# Reading a Binder Against TIC 32, One Replacement at a Time

What does this surface ask of a small protein? The target is a short-chain dehydrogenase, TIC 32, chloroplastic-like, from rosids; the sequence shown may be only one domain of it.

Target sequence: EVTQGIDGTGFTAIVTGASSGIGAETTRVLALRGVHVIMAVRNVDAGRSVKEAILKELPSAKIDVMELDLSSMASVRKFVLDYQSSALPLNLLM

The starting design is a 63-residue minibinder.

Starting design: MSELEKKFLEFYKILKKIDPDYQAGLFRDKKGNPIFIIEDYDEDDEESKKTFEKLLEIVKLLQ

Co-folded model of the target and the binder:
């Protein structure tokens, strides 16, 4: 329960390291406020476990898990391409 | 101060309470959508400095 009425609807947050304890709490807090959180993680399975735990508490949370390894430019480039394409397939398939 | 900037600052205060070392920036992607980019930055860690540079590349590519 929080007395601050911050509304994050319409915002997207990219949270690096989001499968860690601090990153998981950050994801939960932002998602509670309606922010669409992209969990940018090296281990997607760990990220999905955190996402599922949050969804049990916050069933309407908007969380996506995306792989990101900041030590790899190939991973960085793929992350950007996947992000940029995420809305287009839905609109184009209408 | 714009409404978007006011909301960012409120979220930034919350993030700093979780971890004082959090860094966050407010950006817009190519479609104009507001994006928070959030990183736990450790100034005493050389690896953290290198990953921060890579994060800046993500910002550049998204804009």
């Amino acid at each position: 329960e929080v007395t601050q009425g911050i509304d994050g609807t319409g915002f997207t947050a990219i949270v690096t390291g989001a499968s860690s304890g601090i990153g998981a709490e950050t994801t939960r807090v932002l998602a509670l406020r309606g922010v669409h959180v992209i969990m940018a993680v090296r281990n997607v399975d760990a990220g999905r476990s955190v996402k599922e735990a949050i969804l049990k508490e916050l069933p309407s949370a908007k969380i996506d898990v995306m792989e990101l390894d900041l030590s790899s430019m190939a991973s960085v480039r793929k992350f950007v391409l996947d992000y940029q394409s995420s809305a287009l397939p839905l609109n184009l398939l209408m | 101060m714009s409404e978007l900037e006011k909301k960012f600052l409120e979220f930034y205060k919350i993030l700093k309470k979780i971890d004082p070392d959090y860094q966050a920036g407010l950006f817009r992607d190519k479609k104009g959508n507001p994006i928070f980019i959030i990183e736990d930055y450790d100034e005493d860690d050389e690896e953290s400095k290198k990953t921060f540079e890579k994060l800046l590349e993500i910002v550049k590519l998204l804009q």

Both the complexes and the verdicts on binding come from computation on modelled structures, not from laboratory measurement.

How does the starting design sit? Three of its parts touch the target. Helix 1 lays L4, K7 and F11 around target F11, with E10 and I14 near target I6 and I18 by target E25 and T26. Strand 2 runs beside a target strand, its F36 and I38 pairing through their backbones with target T12, I14 and T16. Helix 2 sets T51, K54, I58, L61 and L62 along a mostly greasy stretch from target L68 to Q84. The turn after helix 1 adds D19 and Y22, close to target I22.

## The turn and the end of helix 2

What happens with D to N at position 19 and L to K at position 61? The replacements score about level with the working design, which stays as it was. N19 still rests on target I22. K61 keeps its contact with target V80 and its backbone hydrogen bond to target Q84, but its positive charge now lies near target R77, a likely cost of the longer side chain.

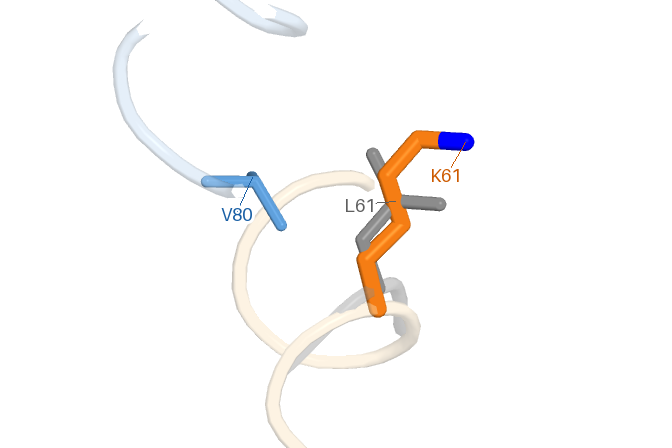
L to K at position 61, with the old side chain in gray, the new one in orange and target V80 in blue. The close-ups each come from a single predicted structure, whose polar contacts are dashed; the description keeps to bonds found in a majority of the models.

Now take I to V at position 18, D to N at position 29 and L to V at position 61. Does trimming matter? By the model, this version is far less likely to bind, and the working design stands. I18 had touched target E25 and T26, and L61 target V80; D29 had no steady contact. The model no longer settles on a placement. Smaller side chains at 18 and 61 may fill their sites less well, but the three replacements cannot be separated.

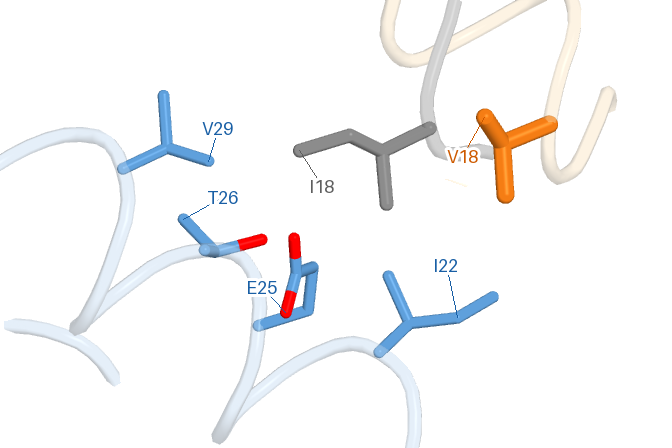
I to V at position 18, shown with target I22, E25, T26 and V29.

## Strand 2 and the face of helix 1

What of Y to H at position 22, F to V at position 36 and I to E at position 38? Predicted binding is far weaker, so none is kept. Y22 had packed on target I22 and T26 and hydrogen-bonded to T26; F36 had covered target F11 and A13; I38 had paired with the target strand. No reliable placement remains to compare. A charged side chain at 38, in a strand-to-strand contact, is one plausible culprit among three.

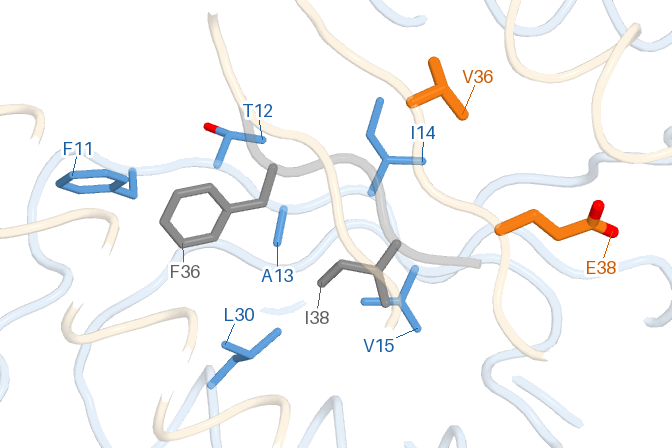
F to V at position 36 and I to E at position 38, laid onto the earlier design's pose, with target F11, T12, A13, I14, V15 and L30.

Suppose helix 1 takes L to F at position 4, K to N at position 7 and I to K at position 18. Can it still hold? This version scores far below the working design, which is retained. Before, L4 and K7 both lay against target F11, K7's side chain also hydrogen-bonded to the backbone of target D7, and I18 sat by target E25 and T26. The new interface is unresolved. N7 is shorter and uncharged, so it may not replace what K7 did, though the other two could matter as much.

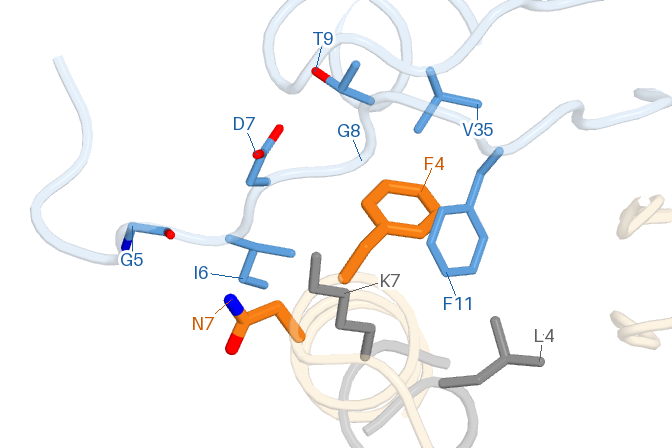
L to F at position 4 and K to N at position 7, laid onto the earlier design's pose, with target G5, I6, D7, G8, T9, F11 and V35.

Next come I to S at position 38 and L to T at position 61. Is a small polar group acceptable at either place? Together they are predicted to diminish binding severely, and the working design is unchanged. I38 had held backbone hydrogen bonds with target I14 and T16, while L61 had packed on target V80. Both replacements give up greasy surface, a likely reason that the modelled complex loses its definition.

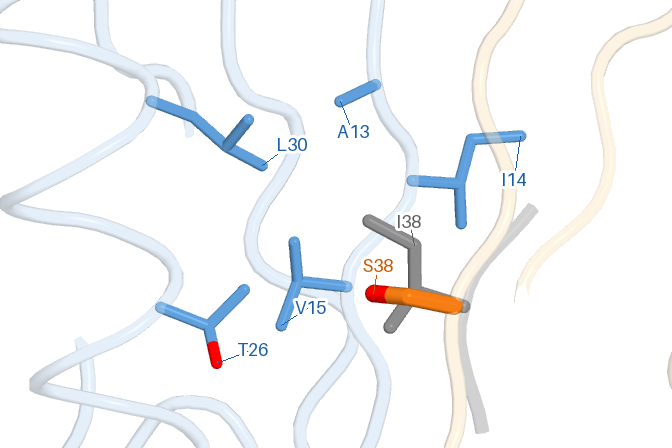
I to S at position 38, shown with target A13, I14, V15, T26 and L30.

And F to T at position 11, K to M at position 31 and F to I at position 36? The predicted effect is close to nil, and nothing is carried forward. Binder F11 had spread over target I6, G8, L30, R33 and V35; T11 only grazes target F11 and L30. M31 gains a contact with target P89, and I36 keeps every contact F36 had. Losing the large aromatic ring at 11 may be offset by gains elsewhere, but this step cannot show which.

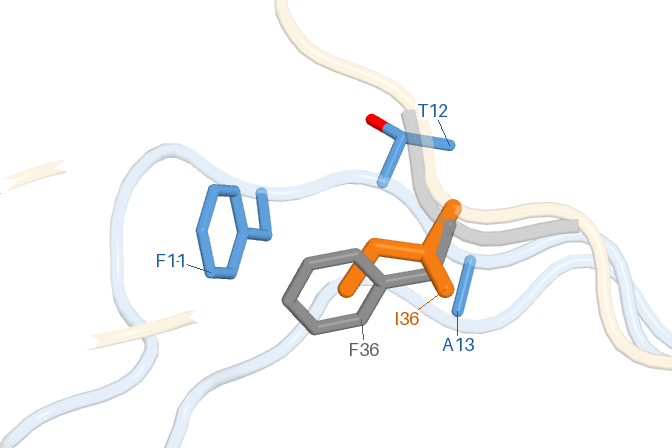
F to I at position 36, shown with target F11, T12 and A13.

## Strand 2 meets helix 2

Keep F to I at position 36, but pair it with T to E at position 51. What now? The model rates this version far more likely to bind, and both replacements enter the working design. I36 still packs on target F11 and A13 and pairs with target T12 and I14, while E51 still rests on target L70. Binder L26 now reaches target F11, and I58 reaches target F79. These added contacts may help, but the pair's separate shares remain unknown.

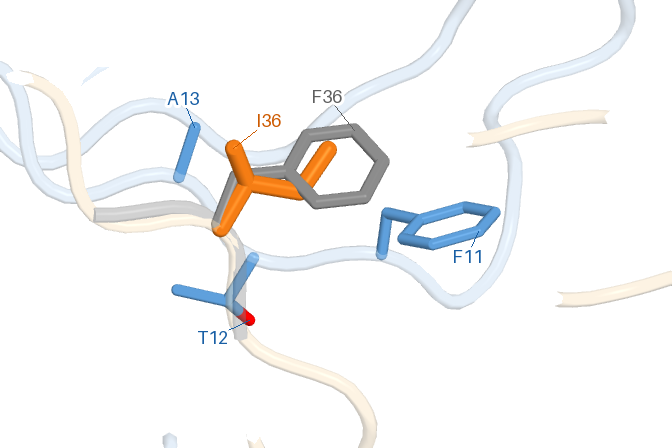
F to I at position 36, here accompanied by T to E at position 51, with target F11, T12 and A13.

From there, consider F to K at position 8, E to D at position 10 and E to A at position 51. Predicted binding drops drastically, and the working design is kept. F8 had only brushed target F11, E10 had packed on target I6 and E51 on target L70. The placement is now uncertain. D10 and A51 are both shorter than what they replace, which may leave those target residues less covered.

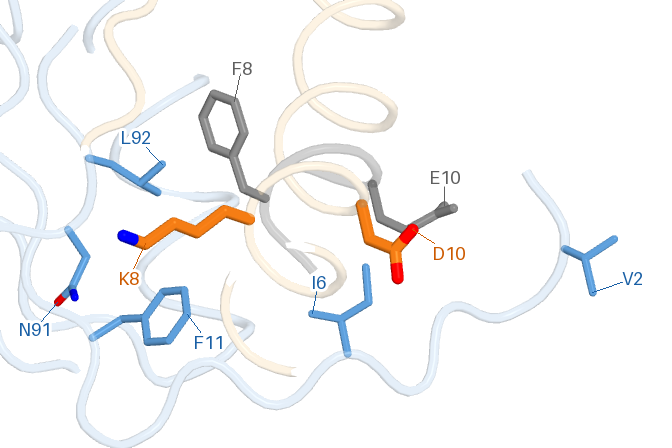
F to K at position 8 and E to D at position 10, shown with target V2, I6, F11, N91 and L92.

What about D to K at position 21 and E to I at position 39? This scores above the working design, and both are carried forward. K21, like D21, has no steady contact. E39 had a hydrogen bond to target T16; I39 gives it up and lightly touches target T16 and L70. A greasy side chain may suit the neighborhood of L70 better than a charge, and I18 also gains target V29.

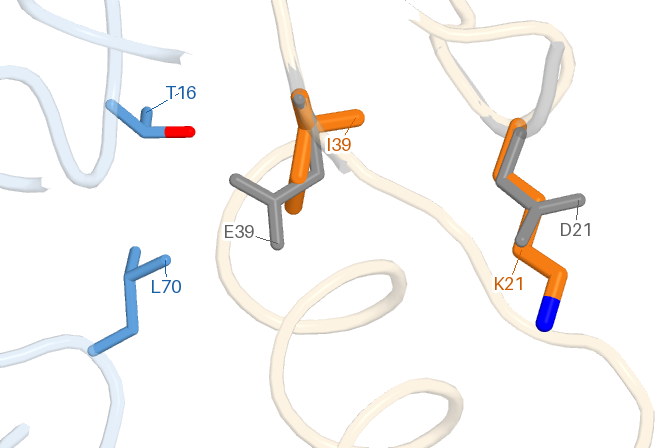
D to K at position 21 and E to I at position 39, shown with target T16 and L70.

Could I to L at position 37 and E to Q at position 51 pass unnoticed? By the model they are less likely to bind, and the working design remains. Yet L37 still packs on target I14, Q51 still packs on target L70, and L55 even gains L70. The contacts do not explain the drop; Q51 does lose the negative charge.

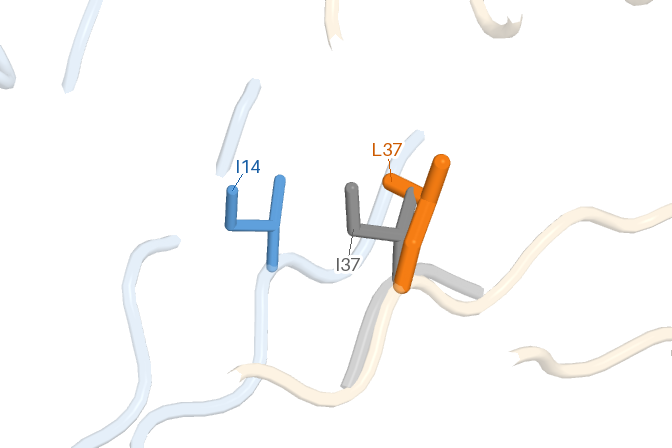
I to L at position 37, shown with target I14.

Now I to F at position 36, returning the original residue, with E to T at position 51. Does the old pairing still serve? It is predicted to weaken binding, so the working design stays. The binder shifts: F36 now pairs through its backbone with target N91 and L93 instead of T12 and I14, and T51 has no steady contact. Y22 also leaves target I22 and T26. The bulkier ring at 36 may favor the shift, but T51 could contribute.

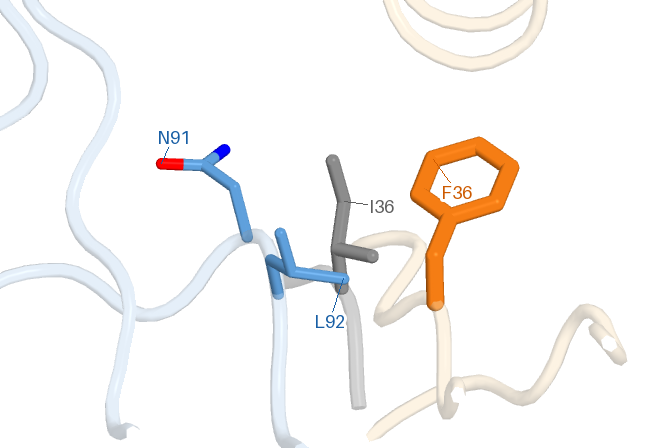
I to F at position 36, with the old binder laid onto the new pose, beside target N91 and L92.

What if I to F at position 36 comes instead with E to I at position 10? The outcome is a far lower score, and neither is kept. I10 still touches target I6, but F36 again pairs with target N91 and L93, and D29 loses its hydrogen bond to target Y83. Both poses that shifted contain F36, which makes its size a reasonable suspect, not a proven one.

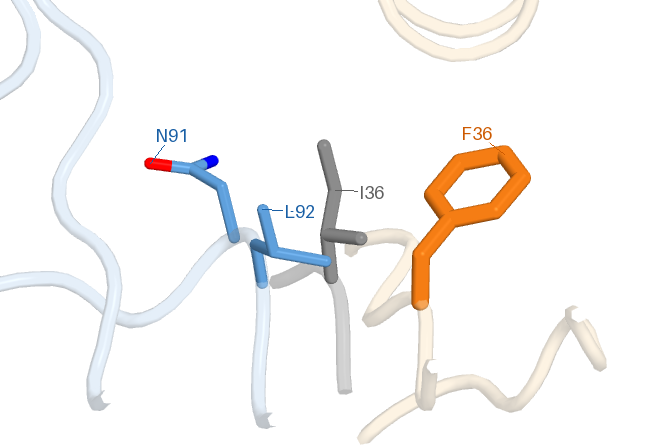
I to F at position 36, this time alongside E to I at position 10, with the old binder laid onto the new pose and target N91 and L92 drawn.

## Around target Y83 and back to helix 1

Try D to W at position 29 and L to R at position 62. Can the region near target Y83 take more bulk and charge? Predicted binding is far weaker, and the working design is untouched. D29 had hydrogen-bonded to and packed on Y83, and L62 had packed on it too. The new arrangement cannot be placed with confidence. Two large side chains at one target residue may crowd it.

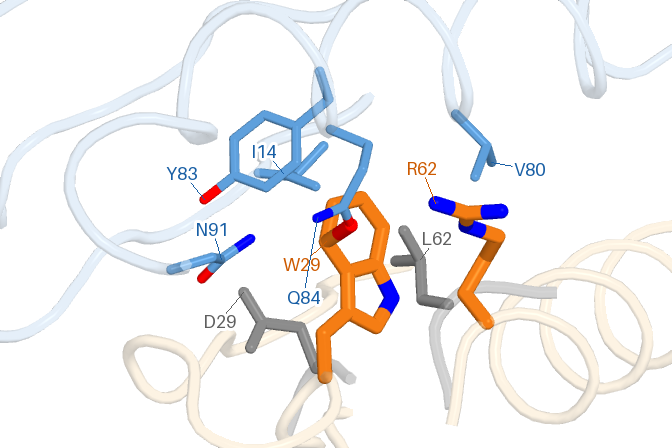
D to W at position 29 and L to R at position 62, shown with target I14, V80, Y83, Q84 and N91.

How does helix 1 fare with E to F at position 10, F to I at position 11 and I to L at position 18? It scores below the working design, which is kept. F10 gains target D7 and R33 while holding I6, and K7 gains a salt bridge with D7. But I11 loses target I6, R33 and V35, and L18 loses V29. The smaller residue at 11 may cover too little, despite the gains beside it.

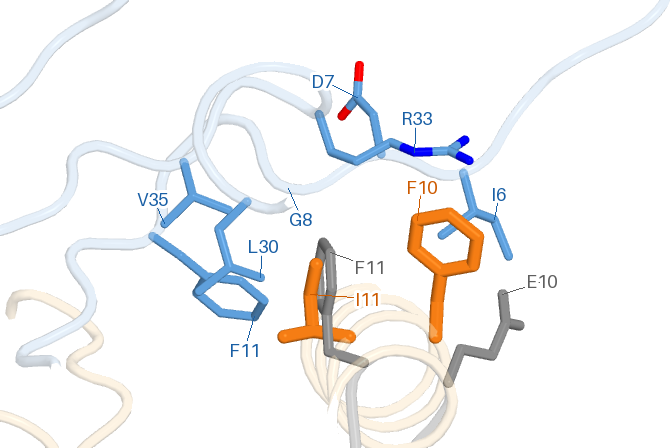
E to F at position 10 and F to I at position 11, shown with target I6, D7, G8, F11, L30, R33 and V35.

D to N at position 19 returns, now with Q to E at position 23 and F to V at position 27. Does the company change the answer? The predicted effect is positive, and all three join the working design. N19 still packs on target I22, while 23 and 27 lack steady contacts before and after. The interface offers no explanation for the gain.

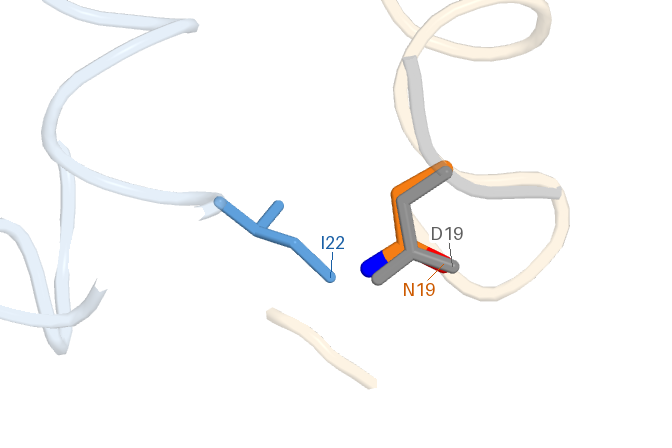
D to N at position 19, shown with target I22.

## The edge of strand 2

What do P to G at position 34 and I to H at position 37 do? They are predicted to diminish binding, so the working design holds. G34 keeps its backbone pairing with target T12 but loses P34's packing on target F11, as expected without a side chain. H37 touches target I14 as lightly as I37 did. Contacts by D29, I35 and E57 also disappear.

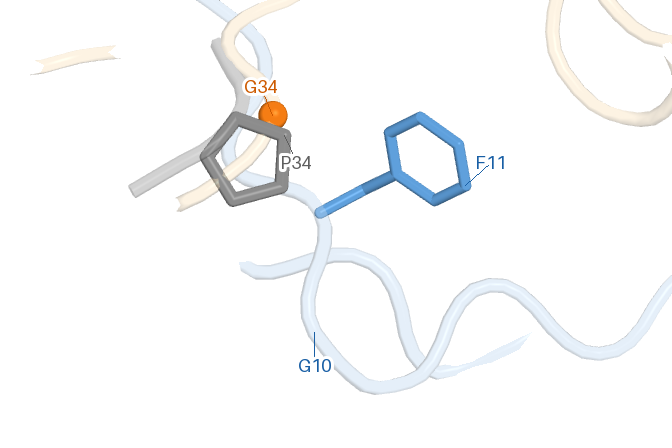
P to G at position 34, shown with target G10 and F11.

And K to Q at position 30 with I to F at position 36? By the model, this version is far less likely to bind, and neither replacement is adopted. Q30 grazes target Q84 just as K30 did, and F36 keeps all of I36's listed contacts. The one recorded loss is L26 leaving target F11, too little to explain so large a fall.

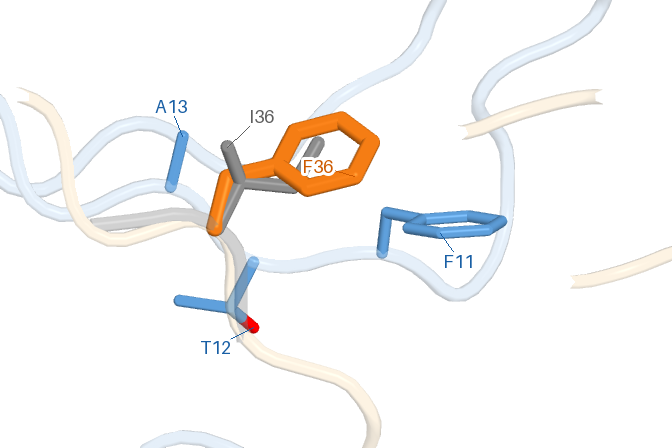
I to F at position 36, accompanied by K to Q at position 30, shown with target F11, T12 and A13.

## The whole interface

The working design now stands as the best overall, with predicted binding far stronger than at the start. It carries D19N, D21K, Q23E, F27V, F36I, E39I and T51E.

Final design: MSELEKKFLEFYKILKKINPKYEAGLVRDKKGNPIIIIIDYDEDDEESKKEFEKLLEIVKLLQ

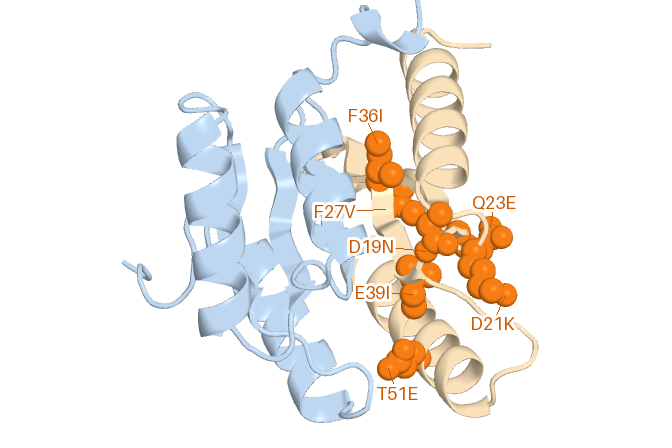
The whole final complex, with the target in pale blue, the binder in pale orange and the side chains that differ from the start as orange spheres.

What, then, does this target want? The predictions favor a strand that pairs with target T12, I14 and T16. Isoleucine suits 36 in the improved design, where every return to phenylalanine scores lower, always with a companion replacement. At 38, keep isoleucine: serine and glutamate both appear in failed combinations. Isoleucine at 39 came with a gain, and proline at 34 covers target F11.

On helix 1, the predictions favor keeping L4, K7, E10 and I18. A broad phenylalanine at 11 makes the most contacts, though threonine there once cost nothing overall. On helix 2, glutamate at 51 is favored over threonine, glutamine and alanine, and greasy residues suit 58 and 62. Leucine is the safer choice at 61, although lysine was tolerated.

Avoid polar or charged side chains where the strands meet, shortened contacts on helix 1, and bulk or charge crowded around target Y83. Hold these lessons loosely: replacements always arrived together, and some results have no visible cause in the contacts.